User: Which surface of the target does this binder cover? The target is a DUF3168 domain-containing protein from Desulfovibrionaceae, and the design is an 84-residue minibinder.

Target sequence: MLTLASAVDFETALLRTLREDAGLSALVGNKVFPLAIPAGNYLPCVTFQRLGGRPANTLAGPSGLEEIDLLIDAWARDYHEAKAVAKAVRAAMPPSGPWFSAHLIEDQDLYEDGTNYFRVNMEFKVWFLETE

Starting binder: SFGPIEIVPQERLFDDVTGKEYVVMGVIILGAKDVTQEEAEAFVEKLTDDIAKENNLENPNAIMAFEPKKGLIRLLLTFEVKEN

Computed backbone of the complex, before any changes:
């Protein structure tokens, strides 16, 4: 299948992927946020953080391909709910999608003492083709 | 016409949700001067099929950025690895 690269940035592509996924939307609705959970928001939700990016260069110079290290956290007030959200995130993140390629590198289950929230932290490697 | 082709380093990954192994690679086609969008797409489809055949891969997926002013075609390719 051939798809033309979109003029949207990576954050927009990621939000579309996560918010439009039926399985994830059934659990969190549209509650996918950059970096931090907003004040007054209700769990469960998903947050994401771009840790950094590396341009893939060729002998002829920049390729427009970017390798992105991405964190996604699934948050819930219940451990099993956090695990269910994380499973839905993994199902929503495509190895072979129309916007980017993503694969899970590592995950871990966490408990946040200060808030009593359960958190599943997921690290993805993403390949994204930037347009100019 | 089409000039040199450069391959960006590739990765092989397993996705436990789909139960499949994938190959992801980037490709840059240089010297793509005086070509139409349709000609670029046709070339990319042929190239992608040839890569799949030569590497025993299947179900190709290509994301293409065509920059005719720069004479560049940039690709993000994803393939499924054939099960033997």
């Amino acid at each position: 299948m051939l798809t033309l690269a979109s003029a949207v940035d990576f954050e927009t592509a990621l939000l579309r992927t996560l918010r439009e996924d039926a399985g994830l939307s059934a659990l969190v609705g549209n509650k996918v946020f950059p970096l931090a959970i907003p004040a007054g928001n209700y769990l469960p939700c998903v947050t994401f953080q771009r840790l950094g990016g590396r341009p893939a260069n060729t002998l002829a110079g920049p390729s427009g391909l970017e390798e992105i290290d991405l964190l996604i956290d699934a948050w819930a007030r219940d451990y099993h709910e956090a695990k269910a959200v994380a499973k839905a995130v993994r199902a929503a993140m495509p190895p072979s999608g129309p916007w980017f390629s993503a694969h899970l590198i590592e995950d871990q289950d966490l408990y946040e003492d200060g808030t009593n929230y359960f958190r599943v932290n997921m690290e993805f490697k993403v390949w994204f083709l930037e347009t100019e | 016409s089409f000039g040199p082709i450069e391959i960006v380093p590739q990765e092989r990954l397993f996705d436990d949700v789909t139960g499949k192994e994938y190959v992801v690679m980037g490709v840059i086609i240089l010297g793509a001067k005086d070509v139409t969008q349709e000609e670029a797409e046709a070339f990319v489809e042929k190239l992608t099929d040839d890569i799949a055949k030569e590497n025993n891969l299947e179900n190709p997926n290509a994301i293409m950025a065509f920059e005719p002013k720069k004479g560049l075609i940039r690709l993000l390719l994803t393939f499924e690895v054939k099960e033997n």

Reply: It covers the target's N-terminal strand, which pairs with the binder's third strand, and a largely hydrophobic face formed by target L65, W127 and L129. Around these lie the target's loops at T58 and P95, and its polar residues R90, H103 and K125. All structures and changes in binding described here are computed, not measured.

User: Does the E6S/Y22A mutant still hold onto the target as well as the starting design?

Reply: No, it is predicted to hold less well. Binder E6 hydrogen-bonds to target T58 and the backbone of L59 and A60, whereas the shorter serine only grazes that loop. Alanine at 22 gives up the tyrosine's packing against target P95 and S96. Either loss could be responsible.

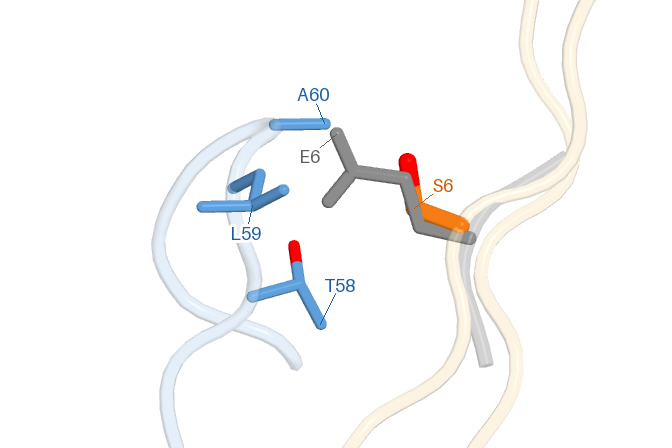
E6S beside target T58, L59 and A60, with the old side chain gray, the new one orange and target residues blue. In every panel, a dashed line is a polar contact in that particular model; the discussion ignores those that don't recur across predictions.

User: Is D15N/E41M a worse binder than the incumbent, the best design so far?

Reply: No, predicted binding is about the same, so the starting design stays. N15 lies against target P95 and M41 against target L2, as the acids do. Neither contact appears to need a negative charge.

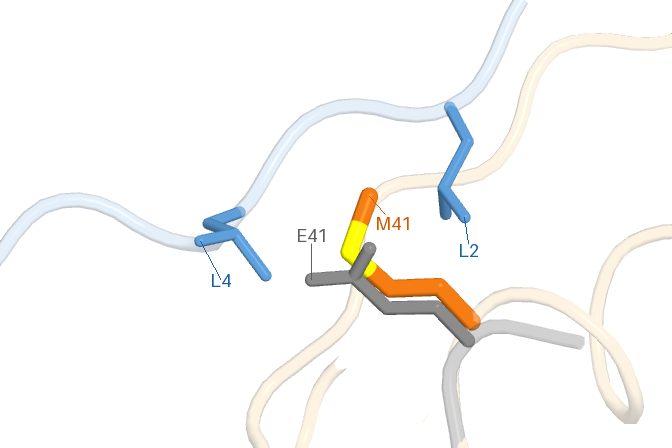
E41M with target L2 and L4.

User: Assess whether E11R/D15Q/Q37F/E45K damages binding.

Reply: It does; modelled binding suffers. Arginine at 11 forfeits a salt bridge to target K125 and a hydrogen bond to W127, plausibly because it is repelled by the lysine. Q15 leaves target P95, K45 leaves target L2, and F37 still only brushes target L4. Binder D16 also loses its salt bridge to target R90, so no single cause is isolated.

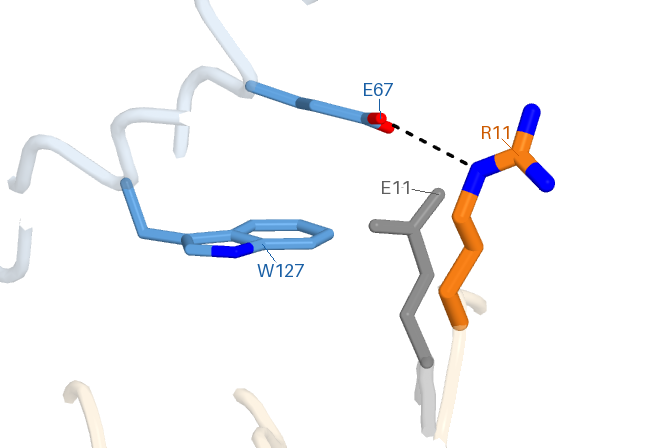
E11R near target E67 and W127, with the old binder laid onto the new pose.

User: Is E6W/V27M/A62M/L75F affinity-enhancing, affinity-reducing or affinity-neutral?

Reply: Affinity-reducing, in the prediction. W6 rests against target L59 without the glutamate's hydrogen bonds, a possible cause. M62 keeps its backbone pairing with target M1 and T3, while M27 and F75 have little or no contact with the target.

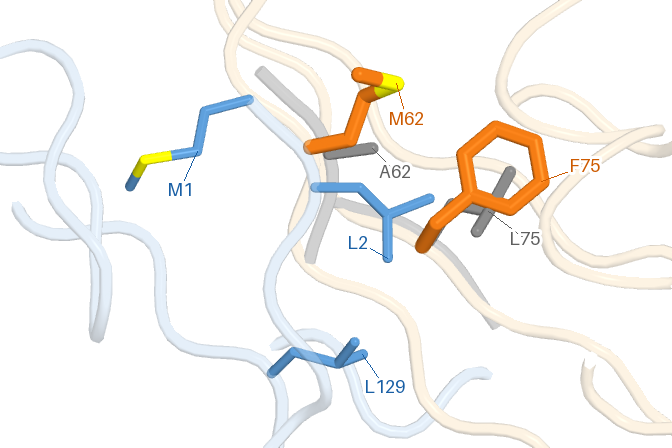
A62M and L75F with target M1, L2 and L129.

User: What's the binding verdict on G26V/K70R?

Reply: Unfavorable: weaker predicted binding. V26, on the second strand, gains packing against target L65, but R70 drops the lysine's salt bridge to target E132. Binder E6 also loses its hydrogen bond to target T58. The added bulk may shift the fit, though the two mutations cannot be separated.

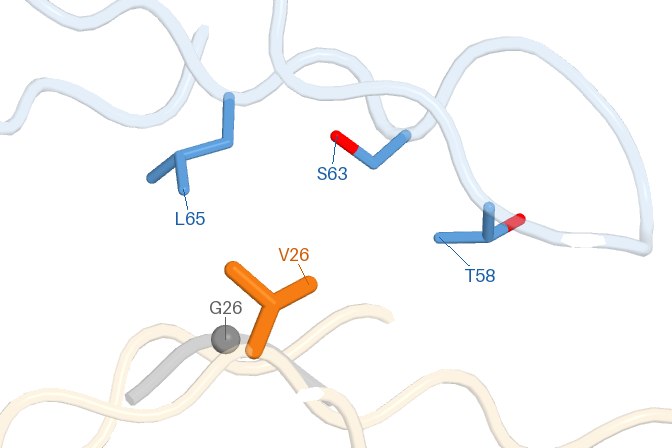
G26V with target T58, S63 and L65.

User: Does E41K/K70E hold on as well as the incumbent?

Reply: Yes, just as well by prediction. K41, on the helix, reaches both L2 and L4 of the target, while E70 loses the salt bridge to target E132. That bridge may be dispensable, or its loss may be offset here.

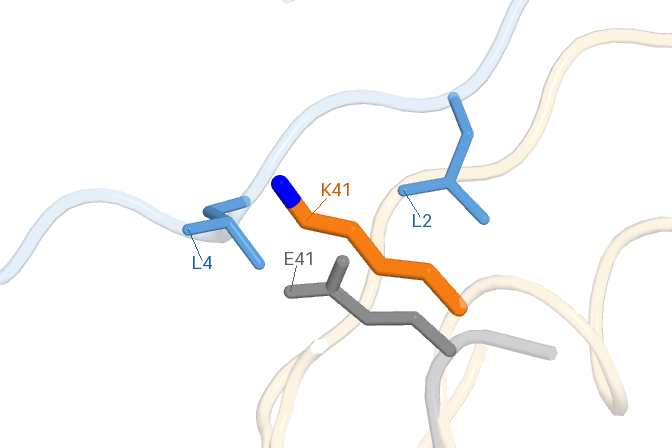
E41K beside target L2 and L4.

User: Is the binder worse after E6T/V24S/V27I/L76Y?

Reply: Yes, it is predicted to bind far worse. No reliable arrangement of the complex emerges, so the new contacts are unknown. In the incumbent, V24 and L76 both meet target W127, and E6 bonds to the target's T58 loop. A small polar serine and a bulky tyrosine could each spoil the fit around that tryptophan.

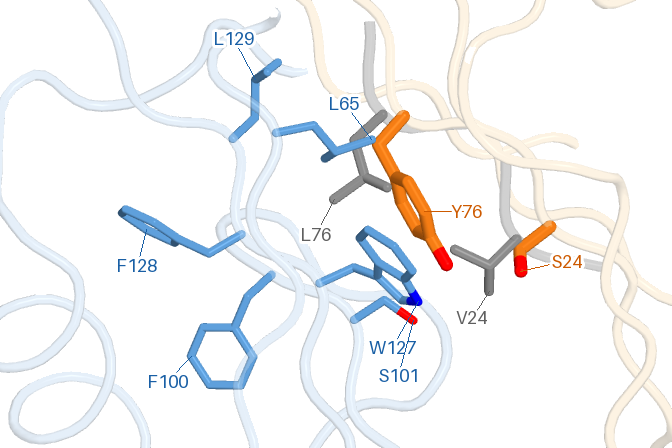
L76Y and V24S with target L65, F100, S101, W127, F128 and L129.

User: Does E6Y/E45R/L75I/L76A damage binding?

Reply: It does; predicted binding suffers greatly, and again the binder cannot be placed with confidence. Alanine is probably too small to replace L76 against target L65 and W127. However, E6 and E45 also contact the target in the incumbent, so the blame may be shared.

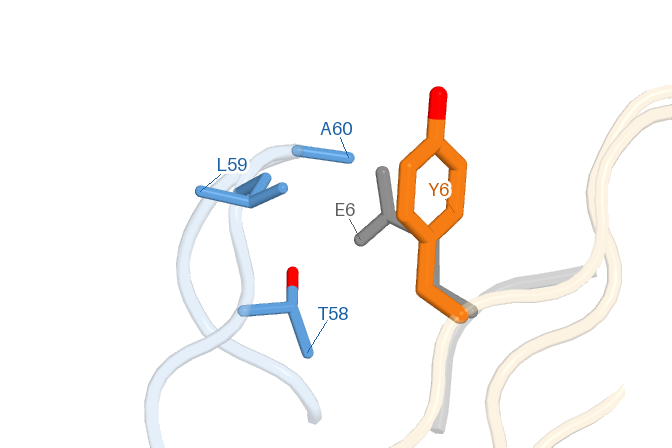
E6Y with target T58, L59 and A60.

User: How would you categorise I28V/A62R/A65E/R74Y?

Reply: Affinity-neutral, as modelled. Y74 trades the arginine's hydrogen bonds to the target backbone for packing with target S63 and L129. V28 keeps target S63 but loses T58, and position 65 moves from target L129 to T131. R62 preserves the strand pairing, which uses backbone atoms and can therefore accommodate different side chains.

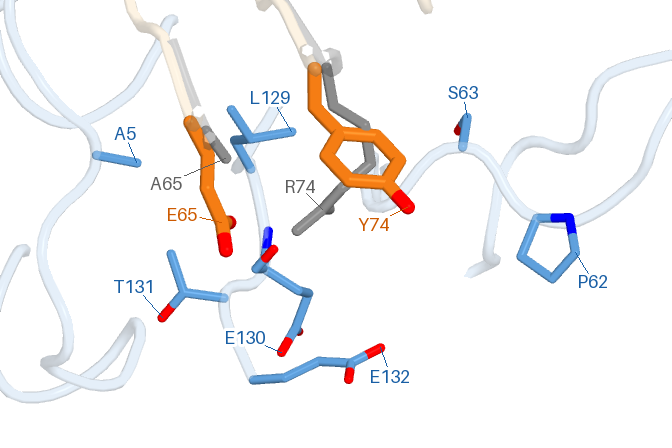
R74Y and A65E with target A5, P62, S63, L129, E130, T131 and E132.

User: What's the verdict on V24L/E67D?

Reply: Indifferent: no real change is predicted. L24 maintains hydrophobic contact with target W127. Shortening binder E67 takes its charge away from target E132, but binder K70 loses its salt bridge to the same residue, so the effects may cancel.

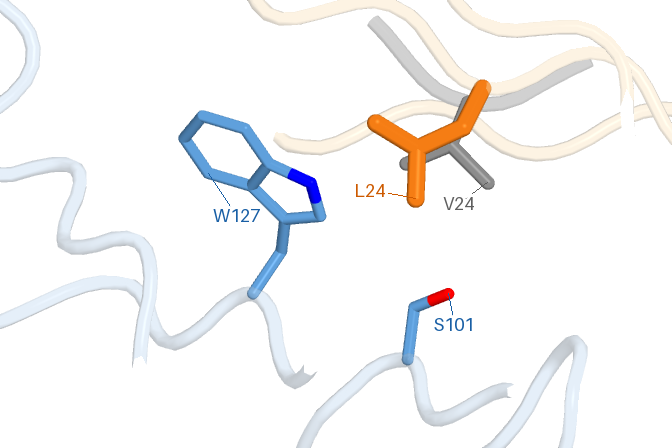
V24L with target S101 and W127.

User: Does E11N/L13M keep the incumbent's hold on the target?

Reply: Yes, it is expected to hold just as well. N11 loses the salt bridge to target K125 but stays against W127, and M13 takes over the leucine's contact with target H103. A neutral residue at 11 seems tolerable in this combination.

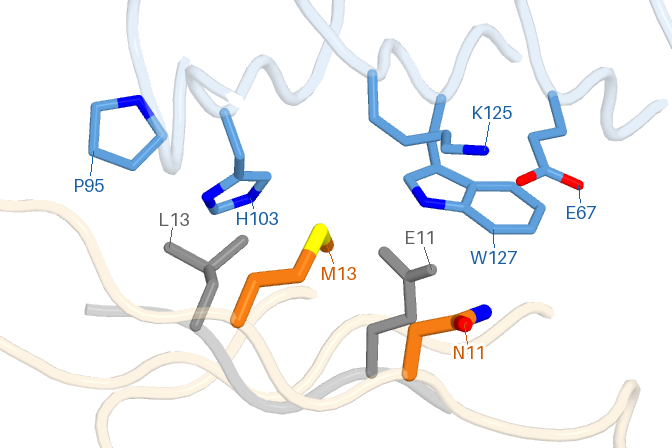
E11N and L13M with target E67, P95, H103, K125 and W127.

User: Is P9G/D16E/I28L/R74Y a worse binder than the incumbent?

Reply: No, it is predicted to bind better, and all four mutations carry forward. E16 keeps the salt bridge to target R90 with a longer side chain, Y74 lies against target S63 and G64, and binder E11 gains packing with target K125. G9 and L28 make only glancing contact, and binder E6 loses its hydrogen bond to target T58. These contacts do not clearly explain the gain.

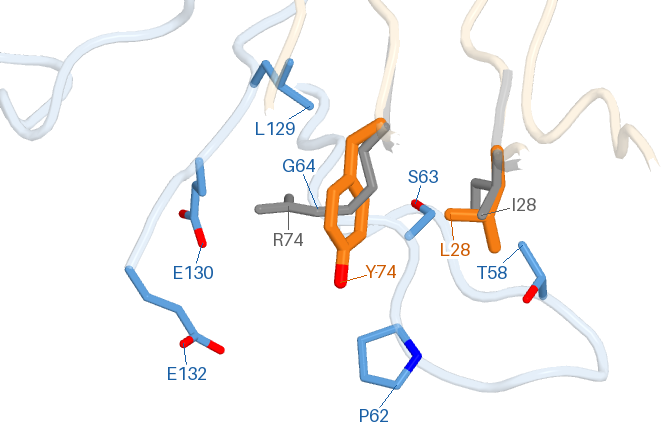
R74Y and I28L with target T58, P62, S63, G64, L129, E130 and E132.

User: Assess whether E11N/E16K/Y74F/T78I harms this new incumbent.

Reply: It does; computed binding suffers. The salt bridges to target K125 and R90 both disappear, and K16 instead makes a backbone hydrogen bond with target L104. F74 still meets target S63, and I78 still meets target S96. Since E11N is tolerated in another combination, the charge reversal at 16 is a reasonable suspect.

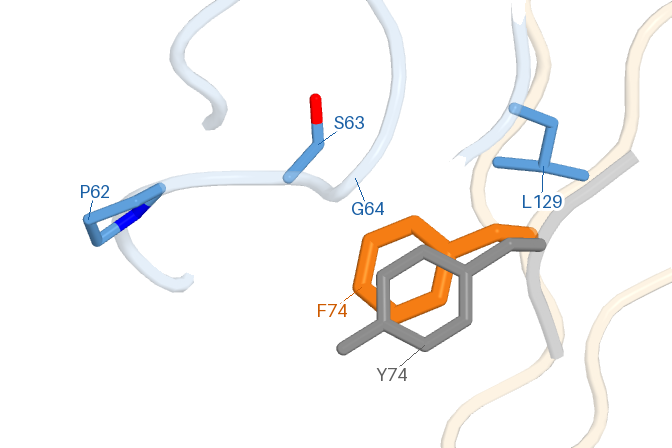
Y74F with target P62, S63, G64 and L129.

User: Is L13F/Y74R affinity-enhancing, affinity-reducing or affinity-neutral?

Reply: Strongly affinity-enhancing in the prediction, and it becomes the incumbent. F13 contacts target P95 and H103, as the leucine does, but an aromatic face may fit those rings better. The restored R74 lies against target S63 and L129, and binder T78 gains a hydrogen bond to target S96. Neither mutation is tested alone, so the credit belongs to the pair.

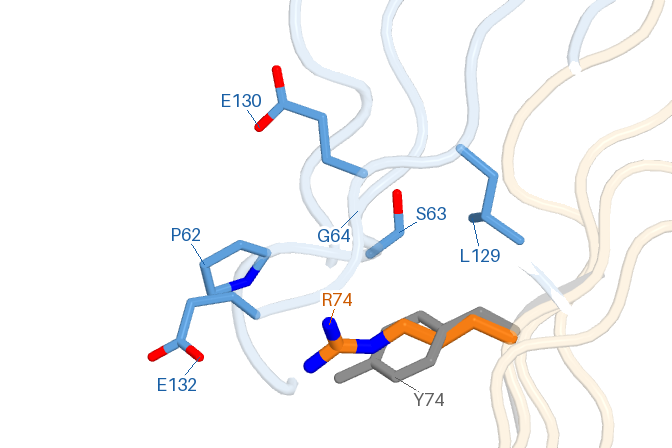
Y74R with target P62, S63, G64, L129, E130 and E132.

User: What's the binding verdict on E41K/L76Y?

Reply: Unfavorable: much weaker predicted binding. Y76 keeps target L65 and W127 and adds a hydrogen bond to S101, while K41 adds target L4. Yet binder M64 loses its packing with target L2 and L4. Because E41K also appears in a neutral mutant, the likelier cause is tyrosine wedging the surfaces out of position.

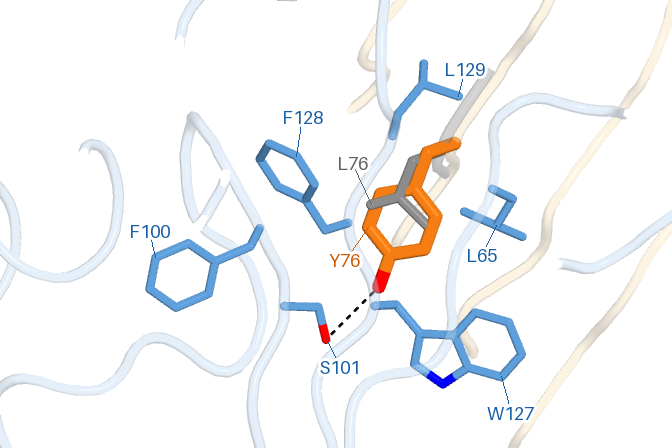
L76Y with target L65, F100, S101, W127, F128 and L129.

User: Does E11Q/V17I/Y22L/A62V hold on as well as the incumbent?

Reply: No, its modelled hold is far weaker. Q11 retains hydrogen bonds to target H103 and W127 but lacks the charge to pair with K125. I17 loses target A91, L22 loses target S96, and the bond from binder T78 to that serine disappears. V62 keeps the strand pairing. Several modest losses may be adding up.

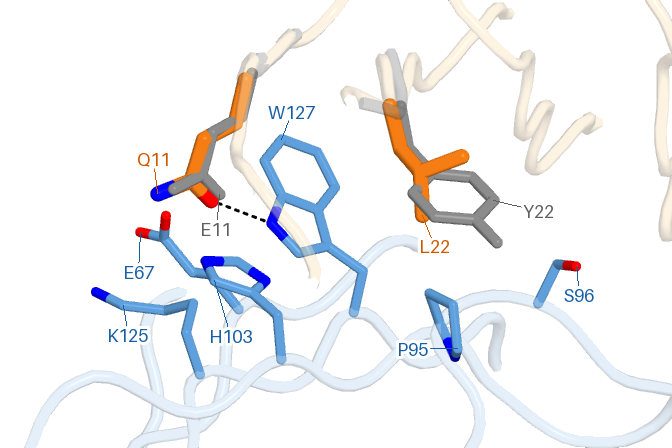
E11Q and Y22L with target E67, P95, S96, H103, K125 and W127.

User: Is the binder worse after V24W/E45Y/I63M/L75R?

Reply: Yes, far worse by prediction. W24 still meets target W127 and Y45 gains target L2, while M63 keeps target P98 and W99 but loses A5. R75 hardly reaches the target. The contact changes look small for such a drop; crowding at 24 or a charge replacing leucine at 75 might disturb the binder's sheet.

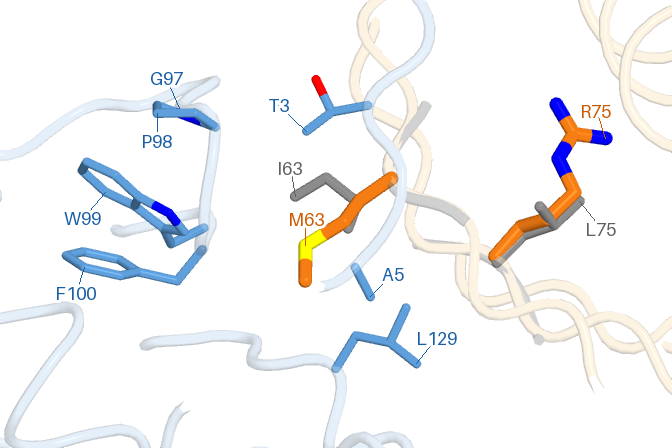
I63M and L75R with target T3, A5, G97, P98, W99, F100 and L129.

User: Does G9F/E11S/D15E/L75F damage binding?

Reply: It does; expected binding suffers. F9 gains packing with target L65, E67 and W127, E15 hydrogen-bonds to target H103, and F75 remains peripheral. Against that, S11 loses the glutamate's salt bridge and hydrogen bonds, and binder L76 loses target L65. The new contacts apparently fail to compensate.

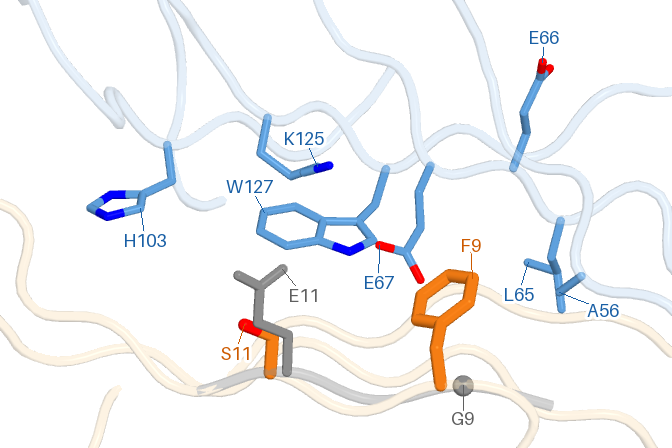
E11S and G9F with target A56, L65, E66, E67, H103, K125 and W127.

User: Which category fits Q10N/D15N/E41M/A65V?

Reply: Affinity-reducing, as computed. N10, N15 and M41 contact the target much as their predecessors do, and V65 settles against target L129 and T131. Elsewhere, binder F13 loses target P95 and binder E16 loses its bridge to target R90. D15N/E41M is neutral in the starting design, so the other mutations or the changed background may account for the shift.

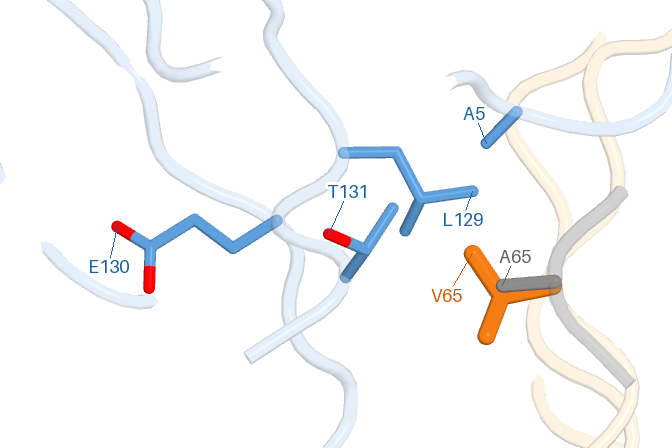
A65V with target A5, L129, E130 and T131.

User: Which design is best overall?

Reply: The incumbent that emerges from L13F/Y74R. It differs from the start by P9G/L13F/D16E/I28L, since position 74 returns to arginine. It is predicted to bind far better than the start, and its interface is modelled with confidence.

Final binder: SFGPIEIVGQERFFDEVTGKEYVVMGVLILGAKDVTQEEAEAFVEKLTDDIAKENNLENPNAIMAFEPKKGLIRLLLTFEVKEN

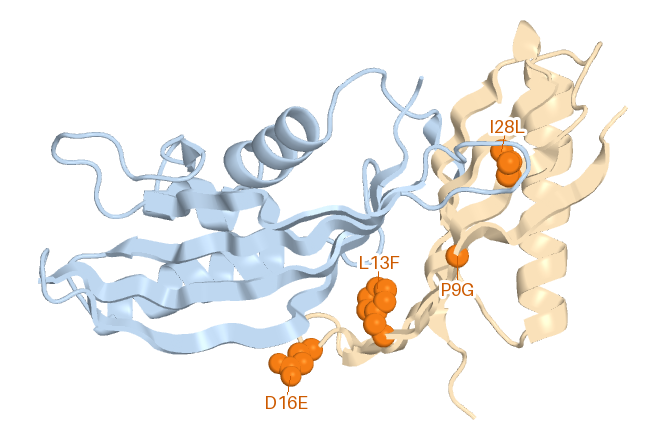
The whole final complex, with the target pale blue, the binder pale orange and side chains that differ from the start as orange spheres.

User: What does this target want from a binder?

Reply: The predictions favor a strand that pairs with the target's N-terminus through the backbone of binder P60, A62 and M64. Hydrophobic side chains reinforce it, with I63 against target P98 and W99, and M64 against target L2 and L4. Over target L65 and W127, they favor moderately sized aliphatic residues, namely binder V8, V24 and L76.

Around target P95, the preferred design has aromatics at binder 13 and 22, with N61 and T78 hydrogen-bonding to target S96. Glutamates at binder 11 and 16 answer target K125 and R90, V17 covers target R90 and A91, and R74 lies along target S63 and L129. Binder positions 41 and 62 look more permissive.

The predictions disfavor mutants with tyrosine or alanine at binder 76, serine or tryptophan at 24, a smaller residue at 22, or a positive charge at 11 or 16. Each of these appears alongside other mutations, so the individual preferences remain inferences. Extra bulk deserves caution, because a new contact here often comes with the loss of an established one elsewhere.